The target is ubiquitin-related modifier 1 homolog from Mesangiospermae.

Target sequence: MLLFLLVSKLCRFSDMKLTVEFGGGLELLCNSVKIHNVNVELQSGAEKLTMKDLLSWIRTNLIKERPEMFMKGDTVRPGVLALVNDCDWELSGQLDTTLEEKDVVVFISTLHGG

Starting nanobody, numbered sequentially along its chain: EVQLVESGGRLVRTGGSLRLSCAASGRIDSRFLMGWFRQAPGKEREVVAAILWSSGAPWHADFVKGRFTISRDNAKNTVYLQMNSLKPEDTAVYYCAANGDLSLHEGGYDYWGQGTQVTVSS

The predicted pose of the binder on its target:
């Protein structure tokens, strides 16, 4: 039984596969790449990934410049819509929204004149 | 304050090519998004392409992908629009514009040129 426990501890897999999509010009911050198929590492001991965790990960791993045009503090900039599986995140808890394997997360800038 | 002057618009045949230039007075702020817009008679002004001055990262509207290419030359303080495979529906006045925000809508742009006419004949 000790070997099984050691193998379980050594074989920890904490990645979640997601699709992250940008629109409304936000893709410019990501070297003009609109759709990102990503593997996001869960924090040690965590079983769930939240939108707060994902935003932090995106800022570090996908945003190449001018993060203030995407985020303000720990959340999206005003005028950026956030959708999880085509549902506005306001309906699922905003930053506290939990994410599932293969979720599609979309961010769209709607600023100025439309 | 930046001033923008477009040039290079002219009459071309369907299938032809044309390069538009937008010269900026003074140094373009590295934070600017530079854009090309067009307006055909009786139509609303629409974004064609945009480029981040800092990185050169481009954006193109779907209706011009594969045909038009935005670029810039830092040393010349100039933005270009290379237009290939031109169609009569590309006939419009083309405007250069700049903004310090990442807006793709005309309402977000603070600086505009006076436009250059592109006419594509059958």
């Amino acid at each position: 039984m000790l070997l099984f426990l050691l193998v379980s501890k050594l074989c920890r897999f904490s990645d979640m596969k997601l699709t992250v999509e940008f629109g409304g010009g936000l893709e410019l911050l990501c070297n003009s790449v609109k759709i990102h198929n990503v593997n996001v590492e869960l924090q040690s001991g965590a079983e769930k990934l939240t939108m707060k965790d994902l935003l932090s990960w995106i800022r570090t791993n996908l945003i190449k410049e001018r993060p203030e045009m995407f985020m303000k503090g720990d959340t999206v900039r005003p005028g950026v819509l956030a959708l999880v599986n085509d549902c506005d995140w306001e309906l699922s808890g905003q930053l506290d929204t939990t994410l599932e394997e293969k979720d599609v997360v979309v961010f769209i800038s709607t600023l100025h004149g439309g | 304050e930046v001033q923008l002057v477009e040039s290079g618009g002219r009459l071309v045949r369907t299938g032809g090519s044309l390069r538009l230039s937008c010269a900026a007075s003074g140094r373009i702020d590295s934070r600017f998004l530079m854009g090309w817009f067009r307006q055909a008679p009786g139509k609303e002004r629409e974004v064609v392409a945009a480029i981040l001055w800092s990185s050169g990262a481009p954006w193109h509207a779907d209706f011009v992908k594969g045909r038009f290419t935005i670029s810039r030359d830092n040393a010349k303080n100039t933005v270009y629009l290379q237009m290939n495979s031109l169609k009569p529906e590309d006939t419009a006045v083309y405007y250069c514009a700049a903004n310090g925000d990442l807006s793709l809508h005309e309402g977000g742009y603070d600086y505009w040129g006076q436009g250059t006419q592109v006419t594509v004949s059958s």

All structures and binding effects here come from computation rather than measurement.

## Design 1: positions 57 and 108

Changing the nanobody's Ala57 to Ser and Gly108 to Ser gives a poorer predicted binder. Originally, Ala57 in the CDR2 loop grazes target Leu28 and Ser32, while Gly108 in CDR3 grazes target His112. The variant has no reliable pose to explain the loss. The starting nanobody remains the template, the best design so far and the base for the next.

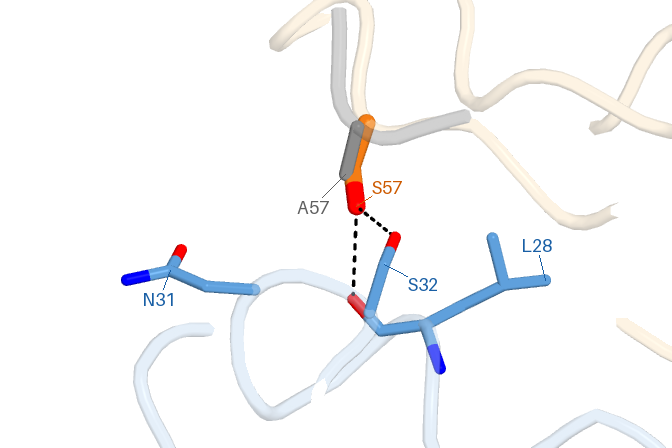
Binder Ala57 to Ser, with the old side chain gray, the new one orange, and target Leu28, Asn31 and Ser32 blue. Each close-up shows one of several predicted models, with close polar atoms joined by dashes; some don't hold up in repeat predictions, and the text doesn't count them.

## Design 2: positions 59 and 107

Trp59 to Tyr with Gly107 to His comes out ahead in the prediction and becomes the template. Tyr59 still rests against target Leu28 but loses tryptophan's hydrogen bond and packing with target Glu27. His107 finds no lasting partner, and binder Ser55 loses its hydrogen bond to target Glu65. These contacts do not explain the gain.

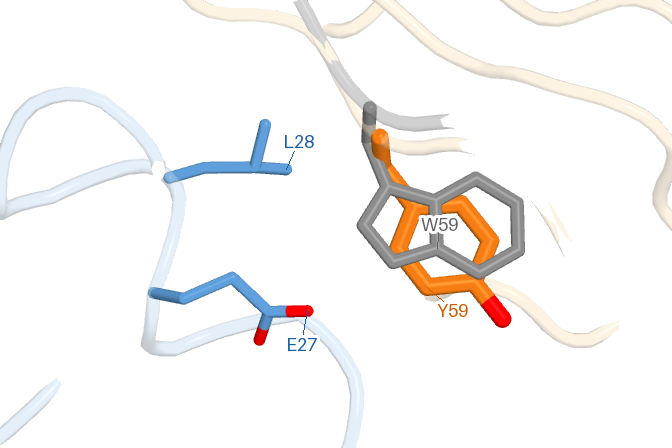
Binder Trp59 to Tyr beside target Glu27 and Leu28.

## Design 3: positions 59, 101, 105 and 107

Tyr59 to Trp, Asp101 to Gly, His105 to Arg and His107 to Glu together rank worse. The hydrogen bonds to target Glu27 and Glu65 return, but Gly101 cannot form aspartate's salt bridge with target Arg77. Arg105 gives up histidine's packing against target His112, and Glu107 stays unengaged. The CDR3 losses plausibly outweigh the recovered bonds.

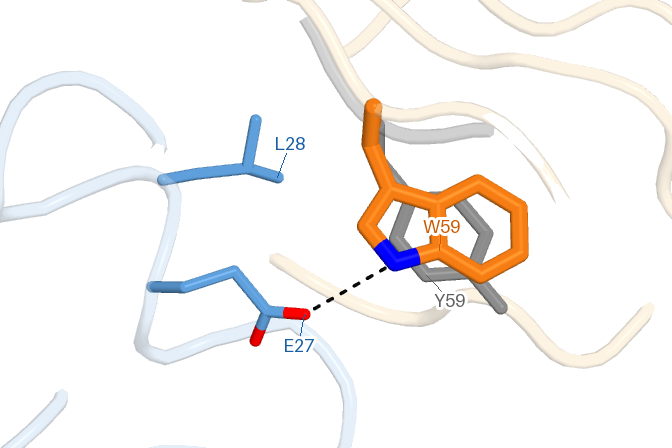
Binder Tyr59 to Trp beside target Glu27 and Leu28.

## Design 4: position 31

Arg31 to Trp, in CDR1, leaves predicted binding about the same and is not kept. Both residues lie against target Arg66 and hydrogen-bond to it through their backbone. Tryptophan removes a close pairing of positive charges, and binder Ser55 regains its bond to target Glu65, yet no net benefit appears.

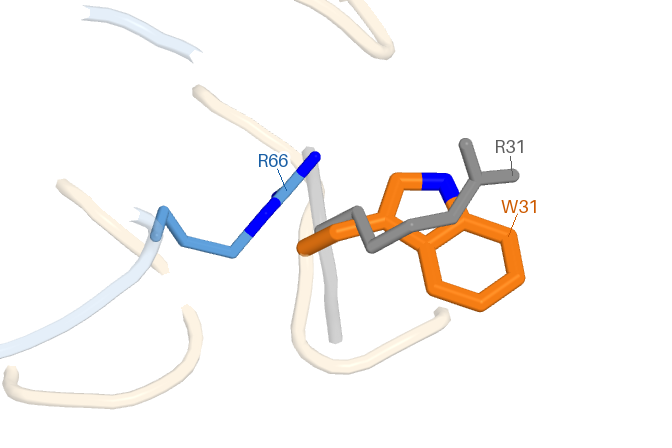
Binder Arg31 to Trp next to target Arg66.

## Design 5: positions 31, 59, 107 and 108

With Arg31 to Ile, Tyr59 to Trp, His107 to Gly and Gly108 to Ala, the nanobody is predicted to bind more tightly. Ile31 makes no stable contact, but neighboring Phe32 now settles against target Arg66 and Met69, while binder Leu33 leaves target Leu28. Trp59 recovers its hydrogen bond to target Glu27, and residues 107 and 108 only brush the target's tail.

A better-seated CDR1 may contribute, though no single substitution can take the credit. Two of the four are reversions, so this new template differs from the start only by Ile31 and Ala108.

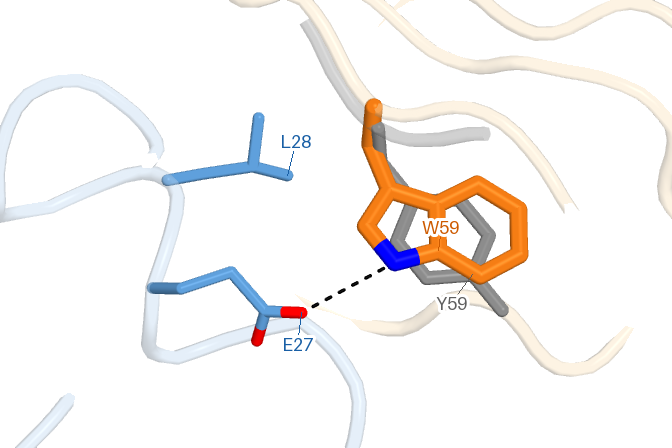
Binder Tyr59 to Trp with target Glu27 and Leu28.

## Design 6: positions 101, 103, 105 and 108

Asp101 to Glu, Ser103 to Thr, His105 to Ala and Ala108 to Pro make a much poorer predicted binder, with no dependable pose. In the template, Asp101 pairs with target Arg77, Ser103 hydrogen-bonds to the backbone of target Leu111, and His105 leans on target His112. All three contacts are at risk, and proline may also restrict the loop's shape.

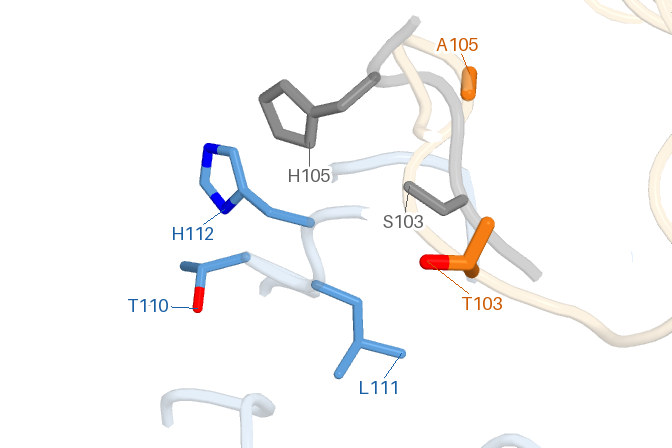
Binder His105 to Ala and Ser103 to Thr, overlaid on the template's pose near target Thr110, Leu111 and His112.

## Design 7: position 105

His105 to Tyr ranks level with the template, which keeps its histidine. The larger ring retains the contact with target His112 and extends to target Thr110 and Leu111. Either aromatic ring seems adequate, and touching more surface brings no evident reward.

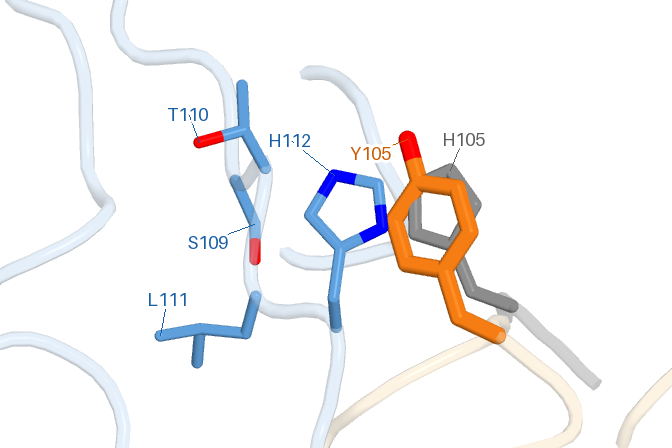
Binder His105 to Tyr along target Ser109 through His112.

## Design 8: positions 31 and 106

Ile31 to Arg plus Glu106 to Arg is predicted to weaken binding greatly. Neither original residue holds a steady contact, and the variant cannot be placed with confidence. Added positive charge may be unwelcome at a site containing target Arg66 and Arg77, but earlier templates carry Arg31, so the cause remains uncertain.

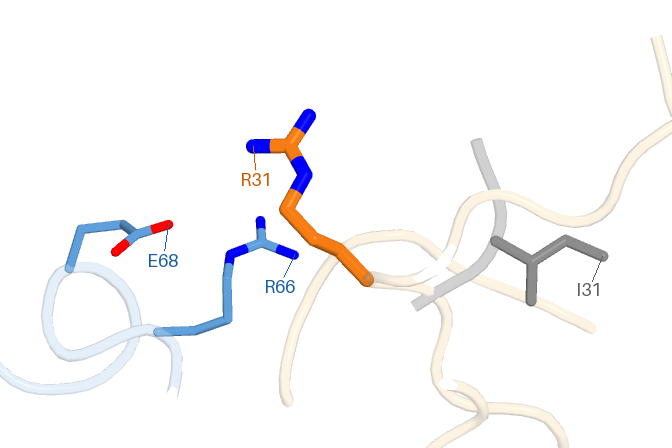
Binder Ile31 to Arg, overlaid on the template's pose near target Arg66 and Glu68.

## Design 9: positions 55 and 59

Ser55 to Tyr and Trp59 to Arg come out far behind in the prediction, without a trustworthy pose. The template's Ser55 hydrogen-bonds to target Glu65, and Trp59 covers target Glu27 and Leu28. Arginine could in principle pair with glutamate, but it lacks a broad ring to lay over leucine. Tyrosine may also be too bulky at 55.

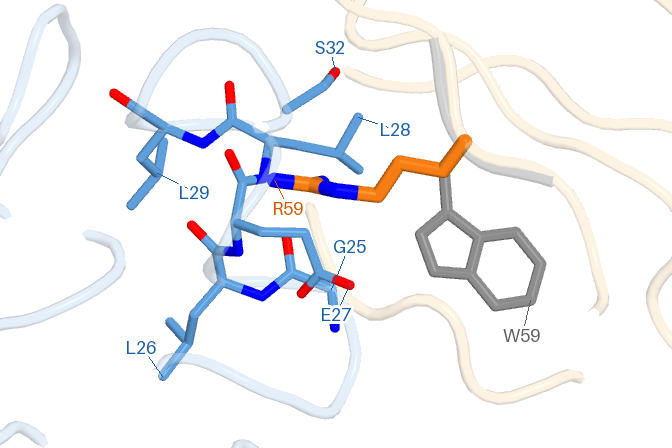
Binder Trp59 to Arg, overlaid on the template's pose by target Gly25 through Leu29 and Ser32.

## Design 10: position 32

Phe32 to Asn alone ranks far worse. Phenylalanine lies against target Arg66 and Met69, whose long side chains both make good partners for an aromatic ring. The variant's pose is unresolved, but a small polar amide probably cannot replace that packing.

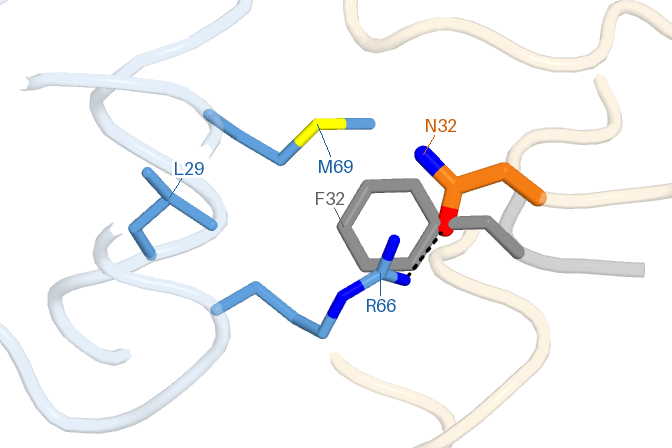
Binder Phe32 to Asn among target Leu29, Arg66 and Met69.

## Design 11: position 32

With Phe32 to Val, the nanobody is predicted to bind more weakly. Valine keeps the contact with target Met69 but loses target Arg66. The penalty is milder than with asparagine, suggesting that hydrophobicity does part of the job and the ring's reach adds to it.

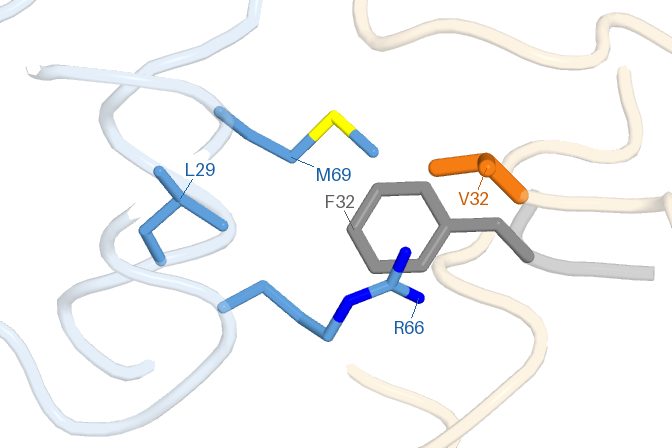
Binder Phe32 to Val among target Leu29, Arg66 and Met69.

## Design 12: positions 58 and 107

Pro58 to Tyr and Gly107 to Gln make little difference to predicted binding, so the template stands. Residue 58 stops packing against target Ser32 but keeps its hydrogen bond there, which uses the binder's backbone and can survive a new side chain. Gln107 only skims the target's tail, while binder Ala57 gains contact with target Leu28.

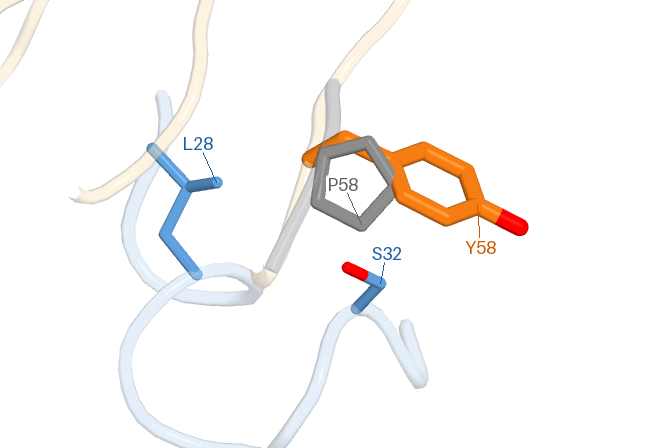
Binder Pro58 to Tyr near target Leu28 and Ser32.

## Design 13: positions 32, 57, 102 and 107

Combining Phe32 to Val, Ala57 to Met, Leu102 to Asp and Gly107 to Ala yields a far poorer predicted binder with no credible pose. The template's Leu102 nestles among target Gly25, Leu26, Leu28, Leu29 and Met69. Burying a charge in that oily patch is likely costly, although Val32 is already unfavorable alone and the other substitutions may contribute.

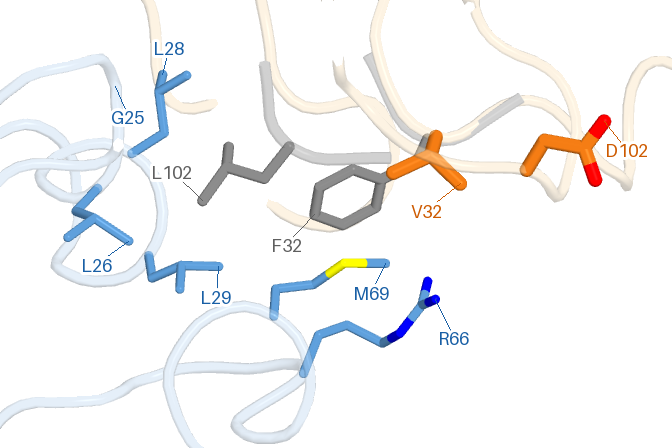
Binder Leu102 to Asp and Phe32 to Val, overlaid on the template's pose by target Leu26, Leu28, Leu29, Arg66 and Met69.

## Design 14: positions 100, 101, 105 and 106

Gly100 to Lys, Asp101 to Glu, His105 to Tyr and Glu106 to Gly rank much worse. Glu101 keeps the negative charge yet loses the salt bridge to target Arg77 and, like Lys100, merely grazes target Met69. Residue 105 shifts from target His112 to Leu111, and 106 still has no partner. The broken bridge is a plausible cause, whether glutamate's length or a neighboring change breaks it.

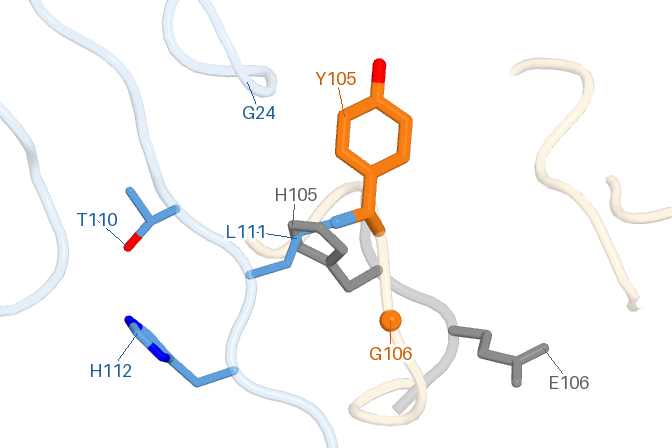
Binder His105 to Tyr and Glu106 to Gly with target Gly24, Thr110, Leu111 and His112.

## Design 15: positions 32, 52, 102 and 104

Phe32 to Pro, Leu52 to Trp, Leu102 to Tyr and Leu104 to Phe are predicted to weaken binding sharply. In the template, Leu52 meets target Leu28 and Glu65, Leu102 fills the hydrophobic patch, and Leu104 covers target Gly24 and Gly25. No reliable pose emerges, but three larger rings may crowd the interface while proline removes the Phe32 ring.

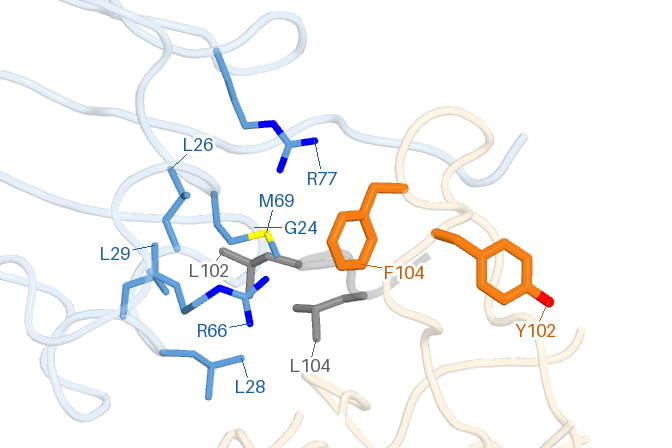
Binder Leu102 to Tyr and Leu104 to Phe, overlaid on the template's pose near target Gly24, Leu26, Leu28, Leu29 and Met69.

## Design 16: position 104

On its own, Leu104 to Phe comes out behind in the prediction. The ring keeps target Gly25 but trades target Gly24 for Leu28, which in turn loses contact with binder Leu102. The extra bulk appears to compete with a neighbor for the same surface.

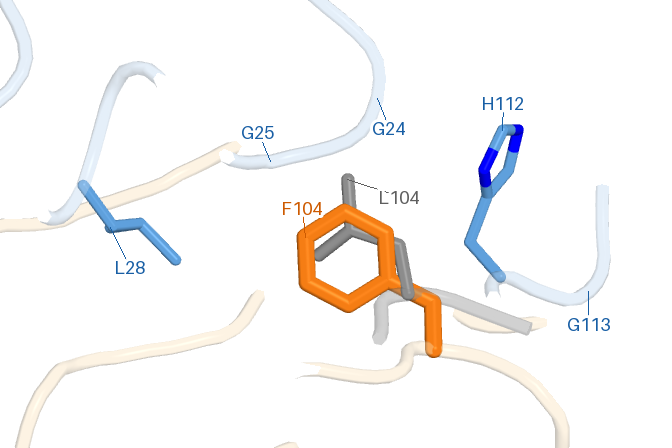
Binder Leu104 to Phe near target Gly24, Gly25 and Leu28.

## Design 17: position 57

Ala57 to Ser ranks about even with the template and is not adopted. Packing against target Asn31 gives way to hydrogen bonds with target Ser32, which may only repay the cost of taking a hydroxyl out of water. This casts suspicion on Ser108 in design 1, though the templates differ.

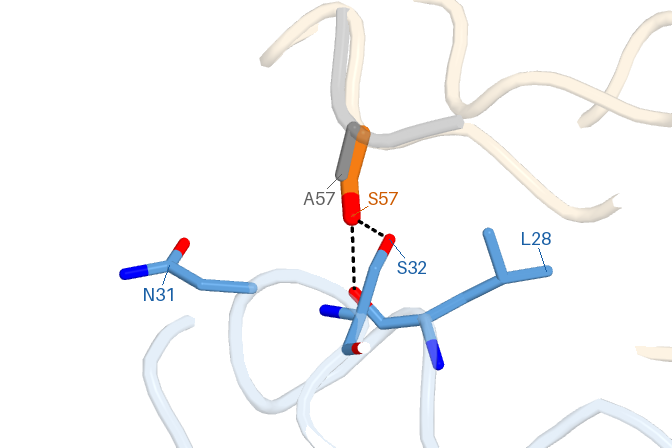
Binder Ala57 to Ser beside target Leu28, Asn31 and Ser32.

## Design 18: positions 103 and 104

The nanobody with Ser103 to Arg and Leu104 to Met is predicted to bind far more weakly. Arg103 loses serine's hydrogen bond to target Leu111 and brings a positive charge close to target Arg77. Met104 retains target Gly25 but not Gly24. Repulsion and reduced packing could both matter.

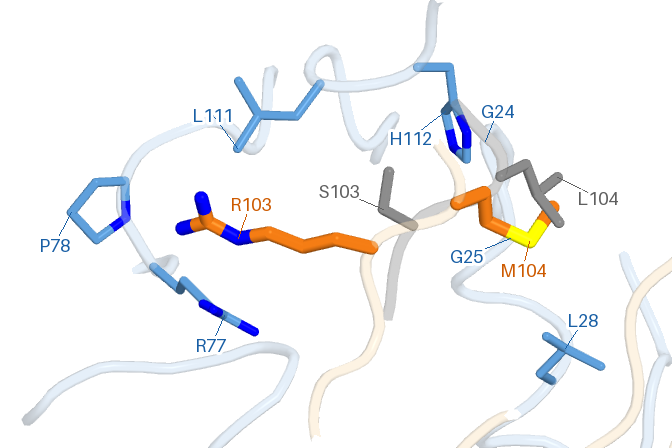
Binder Leu104 to Met and Ser103 to Arg with target Gly24, Gly25, Arg77 and Leu111.

## Design 19: position 103

Ser103 to Ile is predicted to strengthen binding and becomes the template. It exchanges the hydrogen bond to the backbone of target Leu111 for packing against target Leu111 and His112. This substitution stands alone, so it earns the credit, and a branched hydrophobic side chain apparently suits this stretch better than a hydroxyl.

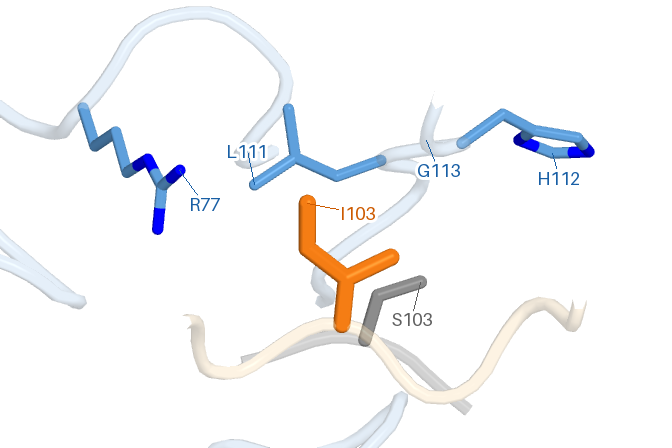
Binder Ser103 to Ile beside target Arg77, Leu111, His112 and Gly113.

## What the target wants

Design 19 is the best overall, carrying Arg31 to Ile, Ser103 to Ile and Gly108 to Ala. It ranks far better than the starting nanobody, and its interface is predicted with moderate confidence.

Final sequence: EVQLVESGGRLVRTGGSLRLSCAASGRIDSIFLMGWFRQAPGKEREVVAAILWSSGAPWHADFVKGRFTISRDNAKNTVYLQMNSLKPEDTAVYYCAANGDLILHEGAYDYWGQGTQVTVSS

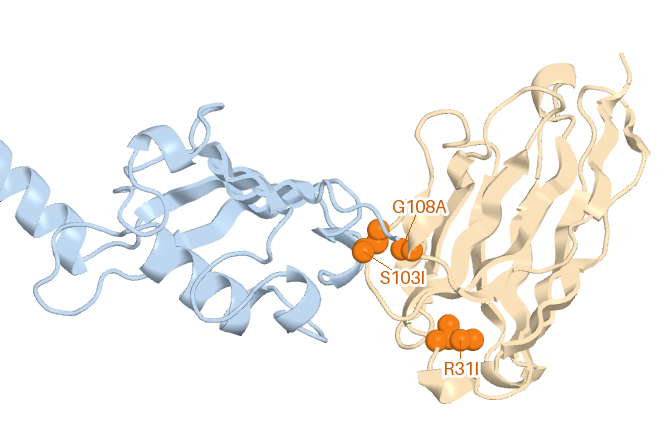
The final complex, with the target pale blue, the binder pale orange and side chains that differ from the start as orange spheres.

The predictions favor a closely fitted hydrophobic center. Binder Leu102 sits on target Leu26, Leu28, Leu29 and Met69, supported by binder Leu52 and Leu104, while Ile103 extends the packing to target Leu111 and His112. Aromatic side chains suit the binder positions around it: phenylalanine at 32 against target Arg66 and Met69, tryptophan or tyrosine at 59 over target Leu28, and histidine or tyrosine at 105 by target His112.

The best design also keeps its polar links, from Asp101 to target Arg77, Ser54 to target Glu65, Trp59 to target Glu27 and the Pro58 backbone to target Ser32. Binder positions 57, 58 and 107 tolerate some variation.

The clearest predicted penalties come from shrinking Phe32 or enlarging Leu104 to a ring. Combined substitutions also argue, less directly, against burying a charge at 102, disturbing the Asp101 salt bridge, or adding positive charge to CDR3 near target Arg77.